# Side-chain substitutions in a minibinder for an Rrf2 family protein

The target is an Rrf2 family protein: MNSDFCVAVHGLVYLKHKNDMVPSEELAKNICTNPARVRKVMARLKRAGLVQTKEGKVGGYSSVEKAGDITLYRIAEALSIRFVDASWRSGDSDMSCLIASGMAEVMNGIYLELNGLCLDKLKQITVGEVEKQLFSRKRKGEAK

The starting binder is: DEDDEDDEDEEDNAEIAIELRLQAKYLARYGLRKVKRPGNRRRFKRLVRQGYRALRQRPPNLKRASRAISQAYSLIGN

Co-folded model of the target and the binder:
């Protein structure tokens, strides 16, 4: 789900910025979503080693060591995100027409290539870089 | 055999249950003293107990637990 991708990126940047344990309710308030959705996203991130939980005064989640080096690719991978995909395929592989029987495989190949390009781009973007962009707006980098 | 829940969610649900148990423990240990109004303190205690009860169900009722714990959290400072 692409919207879960945004929740994850937002959550990881917020956790890095807070540099402390953050409850799912605080994350949800900042992201503008509900705590159950945050928990589902964070569960997948934790399984991939991108966030941690531990017993503490607050409960919730915290960033891992060197969280700023986490690529958006690793986040997409943890969430099994396909940015270019279609649930429907035209044609029918059992038909004798080469167009009708072959189109789904050809389109699958095109979608795979496009997804590969998206993922390659995400390997170049880190949580730290997203954080930097966000805070450069605060320092008037936006104006000049 | 409903089609709205899959076996592949089981690992996610285990992680969600872990976080909910940690937050329930935090609320039980530290949260009550941060609730100001007496009526809210009574409601807070009830909500935390409801969260624990939901987490003890087999399988844990994560929707009910999440709702109860989030409502209890919202009473902190009020």
């Amino acid at each position: 789900m692409n919207s879960d991708f945004c929740v994850a990126v937002h959550g990881l940047v917020y956790l890095k910025h807070k540099n402390d344990m953050v409850p799912s309710e605080e994350l949800a308030k900042n992201i503008c979503t509900n705590p159950a959705r945050v928990r589902k996203v964070m569960a997948r991130l934790k399984r991939a080693g991108l966030v941690q939980t531990k017993e503490g005064k607050v409960g919730g989640y915290s960033s891992v060591e060197k969280a700023g080096d986490i690529t958006l690719y690793r986040i997409a991978e943890a969430l099994s995100i396909r940015f270019v995909d279609a649930s429907w395929r035209s044609g029918d592989s059992d038909m004798s027409c080469l167009i009708a029987s072959g189109m789904a495989e050809v389109m699958n190949g095109i979608y795979l290539e496009l997804n590969g390009l998206c993922l390659d781009k995400l390997k170049q973007i880190t949580v730290g870089e997203v954080e930097k962009q966000l805070f450069s707006r605060k320092r008037k980098g936006e104006a000049k | 055999d409903e089609d709205d829940e899959d076996d592949e969610d089981e690992e996610d649900n285990a992680e969600i249950a872990i976080e909910l148990r940690l937050q329930a423990k935090y609320l039980a240990r530290y949260g009550l003293r941060k609730v100001k109004r007496p009526g809210n303190r009574r409601r807070f205690k009830r909500l935390v107990r409801q969260g624990y009860r939901a987490l003890r169900q087999r399988p844990p009722n994560l929707k009910r637990a999440s709702r109860a714990i989030s409502q209890a959290y919202s009473l902190i400072g009020n």

All structures and effects on binding are computed by a model, so they are plausible estimates rather than measurements.

## Around target R39 and Y61

The first mutant combines Q23→R, Y30→W and S70→R. In the starting design, our initial template, binder Q23 hydrogen-bonds to target E25 and R39, Y30 rests against target K57, and S70 hydrogen-bonds to target E25. Predicted affinity decreases, and no reliable binding mode emerges. The new arginines may be repelled by target R39, but their effects cannot be separated from the tryptophan's.

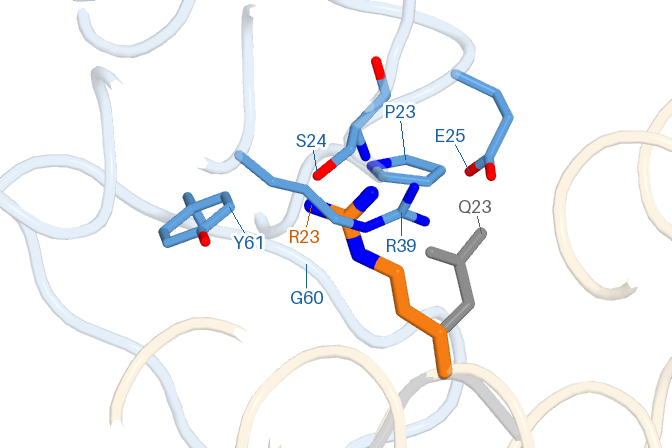
Q23→R is overlaid on the template's pose near target E25 and R39, with the old side chain gray, the new one orange and target residues blue. Here and below, any dashes link polar atoms that lie close in one sampled model; the text counts only contacts that most of the models share.

Next come E19→D, K25→I and I69→L. Binder E19 hydrogen-bonds to target S24, lies against Y61 and forms a salt bridge with R39. Binder K25 pairs with target E55, while I69 only grazes target E25 and R39. The mutant underperforms in silico and cannot be placed with confidence. Disrupted charge pairs are one possible cause.

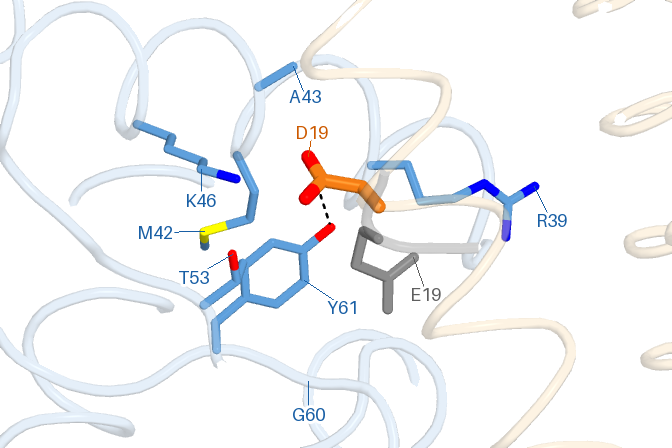
E19→D is shown with target R39, T53 and Y61.

E19→V alone replaces the same glutamate beside target S24, R39 and Y61. Predicted affinity increases, and this mutant becomes the template. Valine gives up the polar bonds and nestles against target T53 and Y61, suggesting that this spot suits a compact hydrophobic group better than a charge.

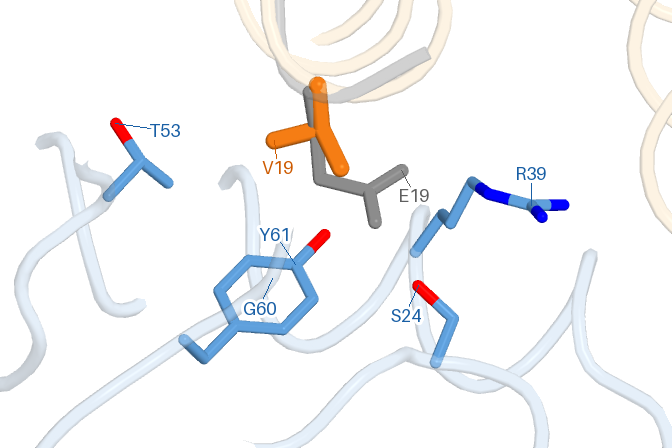
E19→V is shown with target S24, R39, T53 and Y61.

## The basic patch at target K46 and R47

E8→K, E11→W and E15→V replace acids on the binder's first helix. E8 touches target R47 and makes a backbone hydrogen bond to it, and E11 forms a salt bridge with the same arginine. Binder E15 lies across target A43, K46 and R47, pairing with K46. Predicted affinity decreases sharply, leaving no dependable pose. The helix probably loses its charge complementarity with the target.

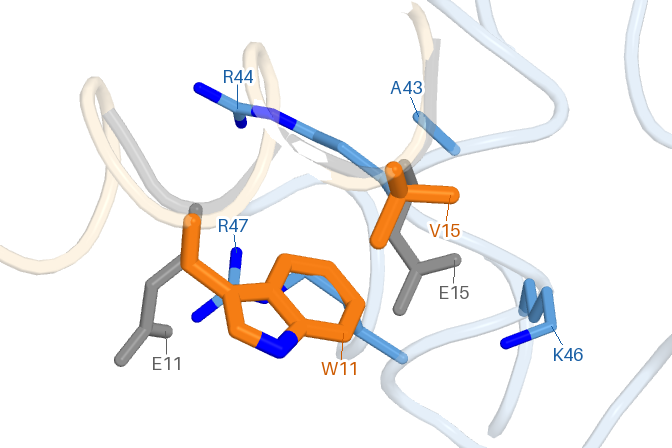
E15→V and E11→W are overlaid on the template's pose beside target A43, K46 and R47.

Another mutant carries E8→H, E11→S and Y73→K. Both glutamates contact target R47, while Y73, on the binder's third helix, leans on target P23 and E25. The combination is computed to be strongly unfavorable, and its placement is uncertain. Lost negative charge, lost aromatic packing or both could be responsible.

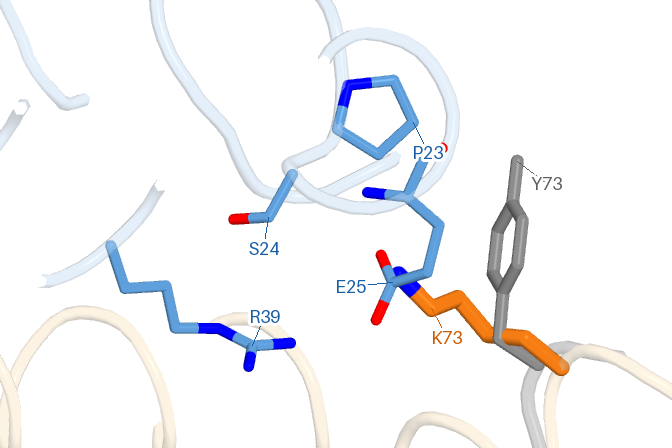
Y73→K is overlaid on the template's pose near target P23 and E25.

E8→I, E15→Q and S70→V alter, respectively, a contact with target R47, the salt bridge to target K46 and the hydrogen bond to target E25. This mutant underperforms badly in silico, with no convincing complex. Glutamine keeps glutamate's shape but not its charge, which may matter, although the other substitutions could also contribute.

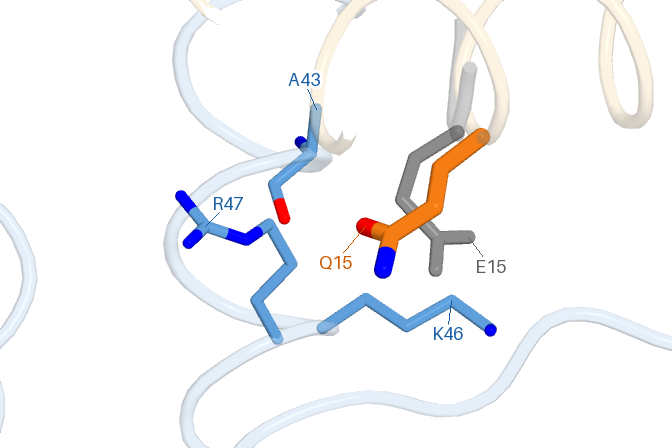
E15→Q is overlaid on the template's pose beside target A43, K46 and R47.

## The center and its flanking loops

V19→K changes the binder residue resting on target T53 and Y61. Predicted affinity decreases steeply, and the model finds no trustworthy arrangement. A long cation near target R39 and K46 presumably fits poorly, consistent with valine also being preferred over glutamate.

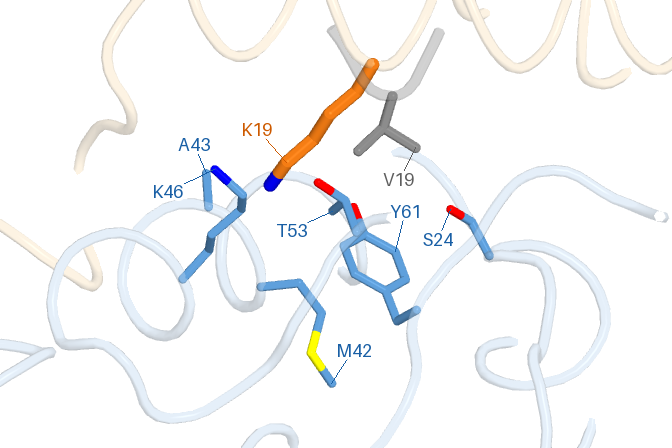
V19→K is overlaid on the template's pose near target K46, T53 and Y61.

K25→G, Y26→F and S70→V are tested together. Binder K25 pairs with target E55, Y26 lies along target K57 and V58, and S70 hydrogen-bonds to target E25. The set is computed to be highly unfavorable and yields no clear pose. Glycine may destabilize the first helix, or the missing polar groups may be costly.

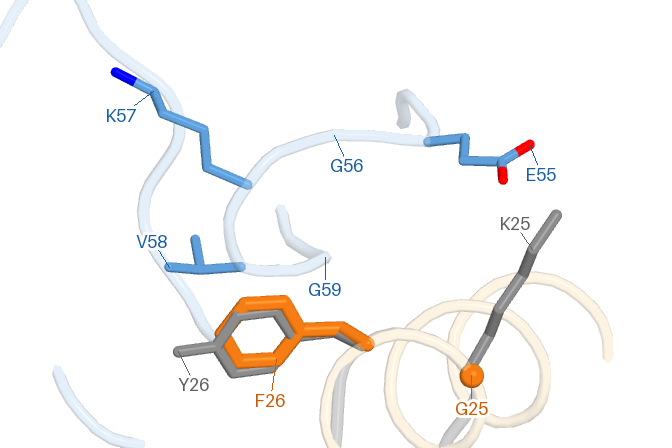
Y26→F and K25→G are overlaid on the template's pose along target E55, K57 and V58.

S66→K replaces a binder serine that hydrogen-bonds to target R39. The mutant underperforms by a wide margin in silico. Its contacts cannot be assigned reliably, but crowding and repulsion beside that arginine are likely explanations.

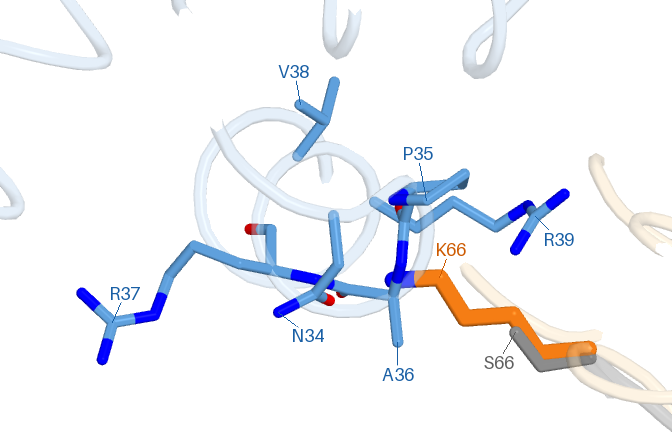
S66→K is overlaid on the template's pose near target P35, A36 and R39.

I16→K replaces a binder isoleucine lying against target R39 and K40. Predicted affinity decreases greatly, without a well-defined complex. Isoleucine can pack along the hydrocarbon stems of these basic residues, whereas lysine probably repels their charged tips.

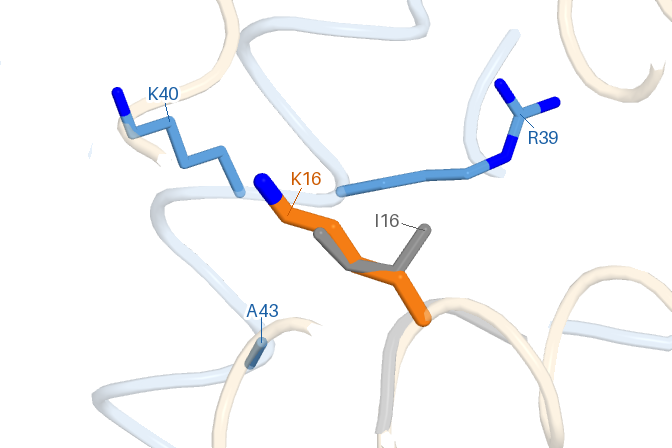
I16→K is overlaid on the template's pose beside target R39, K40 and A43.

Q23→E converts the binder amide that hydrogen-bonds to target E25 and R39 into an acid. The mutant outperforms the template in silico and takes its place. Binder E23 forms a salt bridge with target R39, touches P23 and S24, and hydrogen-bonds to both the side chain and backbone of S24. Binder V19 gains contact with target R39 and G60, and Y30 with target V58. These gains apparently outweigh the loss of binder K25's salt bridge to target E55 and Y26's contact with target K57.

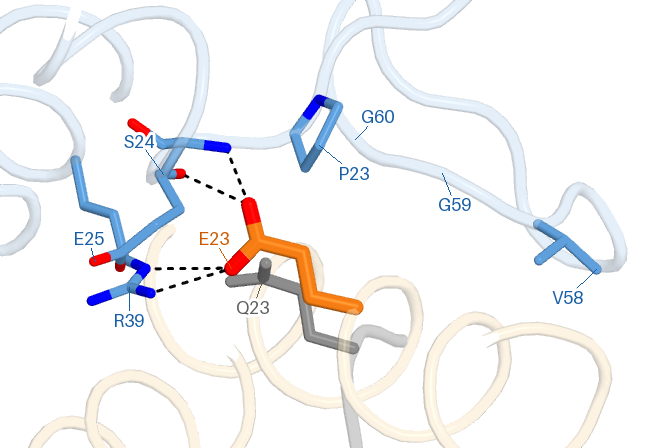
Q23→E is shown with target P23, S24, E25 and R39.

## The two ends of the interface

With V19 and E23 in place, S74→R lengthens a binder residue that has no persistent target contact. Predicted affinity is essentially unchanged, so the template stays. The arginine only brushes target E25, seemingly too lightly to matter.

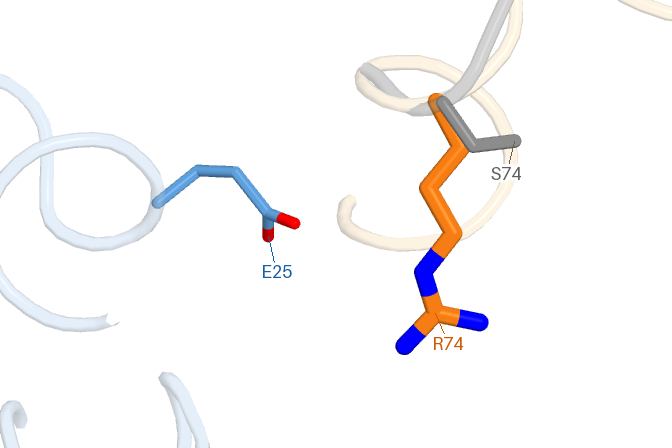
S74→R is shown with target E25.

E15→L replaces the binder glutamate spanning target A43, K46 and R47. The substitution is computed to be strongly unfavorable. Leucine touches the same residues but cannot form the salt bridge to K46, and binder V19 loses contact with target R39 and G60. Packing alone therefore seems insufficient at position 15.

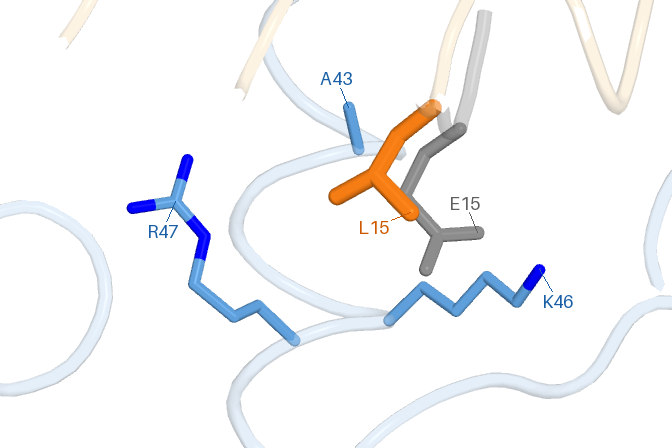
E15→L is shown with target A43, K46 and R47.

Y73→R exchanges the binder ring that rests on target P23 and E25. Predicted affinity decreases. Arginine keeps the same neighbors, so the contacts do not explain the result, though an aromatic face may fit proline better.

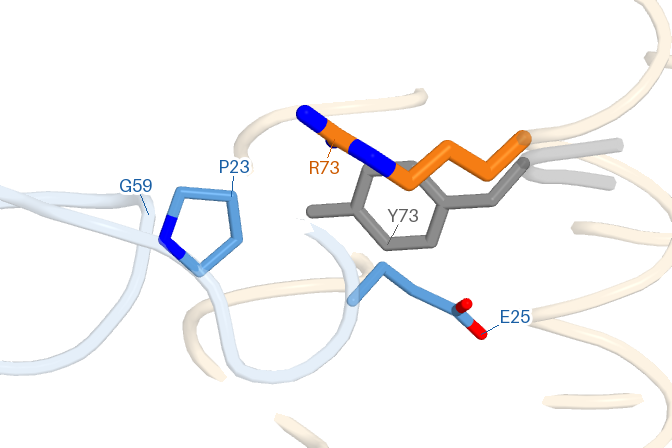
Y73→R is shown with target P23, E25 and G59.

E8→Y alters a binder residue that now only skims target R44 and R47. The change is computed to be about neutral and is not retained. Tyrosine packs against and hydrogen-bonds to target K40, and binder D9 gains a salt bridge with target R47. Additional contacts evidently need not raise predicted affinity.

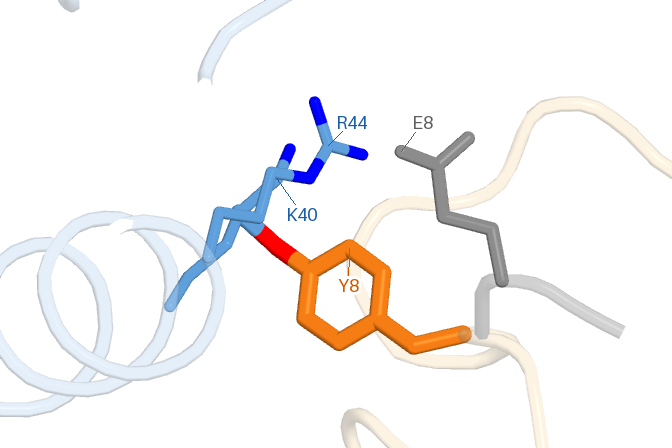
E8→Y is shown near target K40 and R44, with the template overlaid on the mutant's pose.

## The third helix opposite target E25 and R39

S70→D puts an acid where the binder serine hydrogen-bonds to target E25. Predicted affinity increases, and D70 joins V19 and E23 in the template. Aspartate touches target P35 and forms a salt bridge with R39, which probably outweighs any repulsion from E25. Packing also shifts elsewhere: binder D12 meets target R44, Y30 moves from target V58 to K57, and E23 no longer packs against target S24.

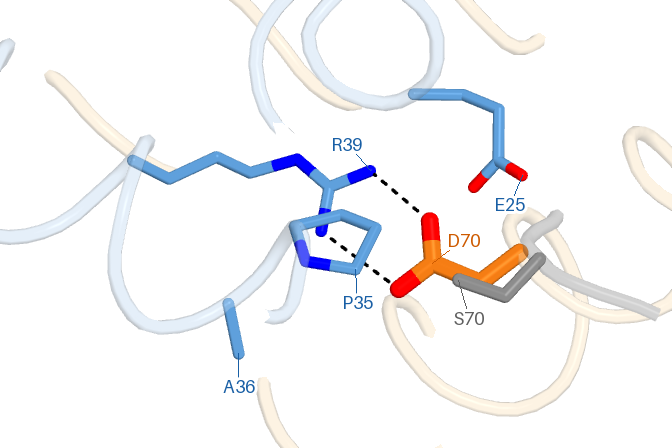
S70→D is shown with target E25, P35 and R39.

Y30→R, S66→G and S74→R are then combined. Binder Y30 rests on target K57, S66 hydrogen-bonds to target R39, and S74 has no regular partner. The mutant outperforms the template in silico, and all three substitutions are kept. Binder R74 forms a salt bridge with target E25, and D12 gains contact with target A43, while R30 and G66 only graze target K57 and R39, respectively. The new bridge may offset the charge of binder D70 near target E25. However, S74→R alone is neutral on the earlier template, so no single substitution can be credited.

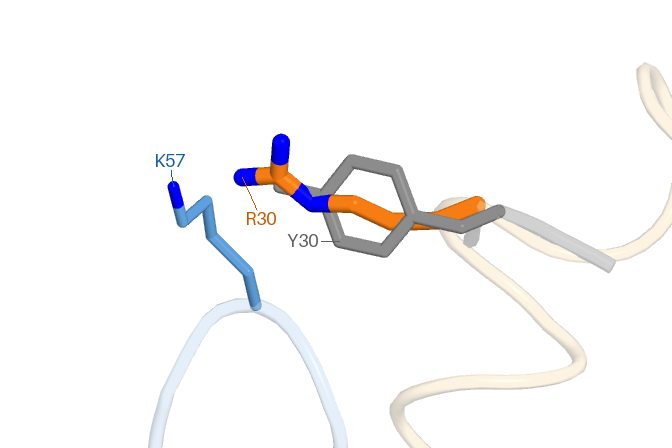
Y30→R is shown with target K57.

## The whole interface

The best design carries E19→V, Q23→E, Y30→R, S66→G, S70→D and S74→R. It far outperforms the starting design in silico, and its interface is predicted with confidence.

Its sequence is: DEDDEDDEDEEDNAEIAIVLRLEAKYLARRGLRKVKRPGNRRRFKRLVRQGYRALRQRPPNLKRAGRAIDQAYRLIGN

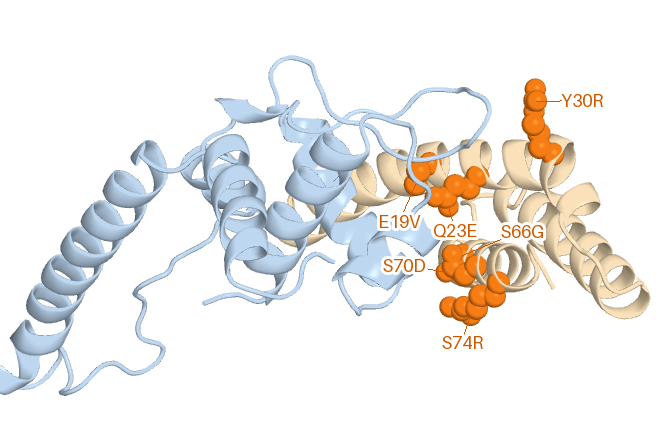
The final complex is shown with the target pale blue, the binder pale orange and side chains that differ from the start as orange spheres.

The predictions favor a binder that meets this target's basic helix with acids. Binder E23 and D70 converge on target R39, with E23 also hydrogen-bonding to target S24. Binder E11, D12 and E15 engage the target's R44, K46 and R47 patch. Of these three, only E15 is tested alone, and it appears to need its charge. Binder position 8 is more tolerant, accepting tyrosine.

Between these charges, the predictions favor hydrophobic packing: binder I16 along target R39 and K40, a compact V19 on target T53 and Y61, and an aromatic Y73 on target P23. Binder L22, K25 and Y26 line the target loop from T53 to V58, and R74 pairs with target E25, although their separate contributions remain uncertain.

The models argue against stripping acids from the first helix where it faces target K46 and R47, and against lysine at binder positions 16, 19 or 66, close to target R39.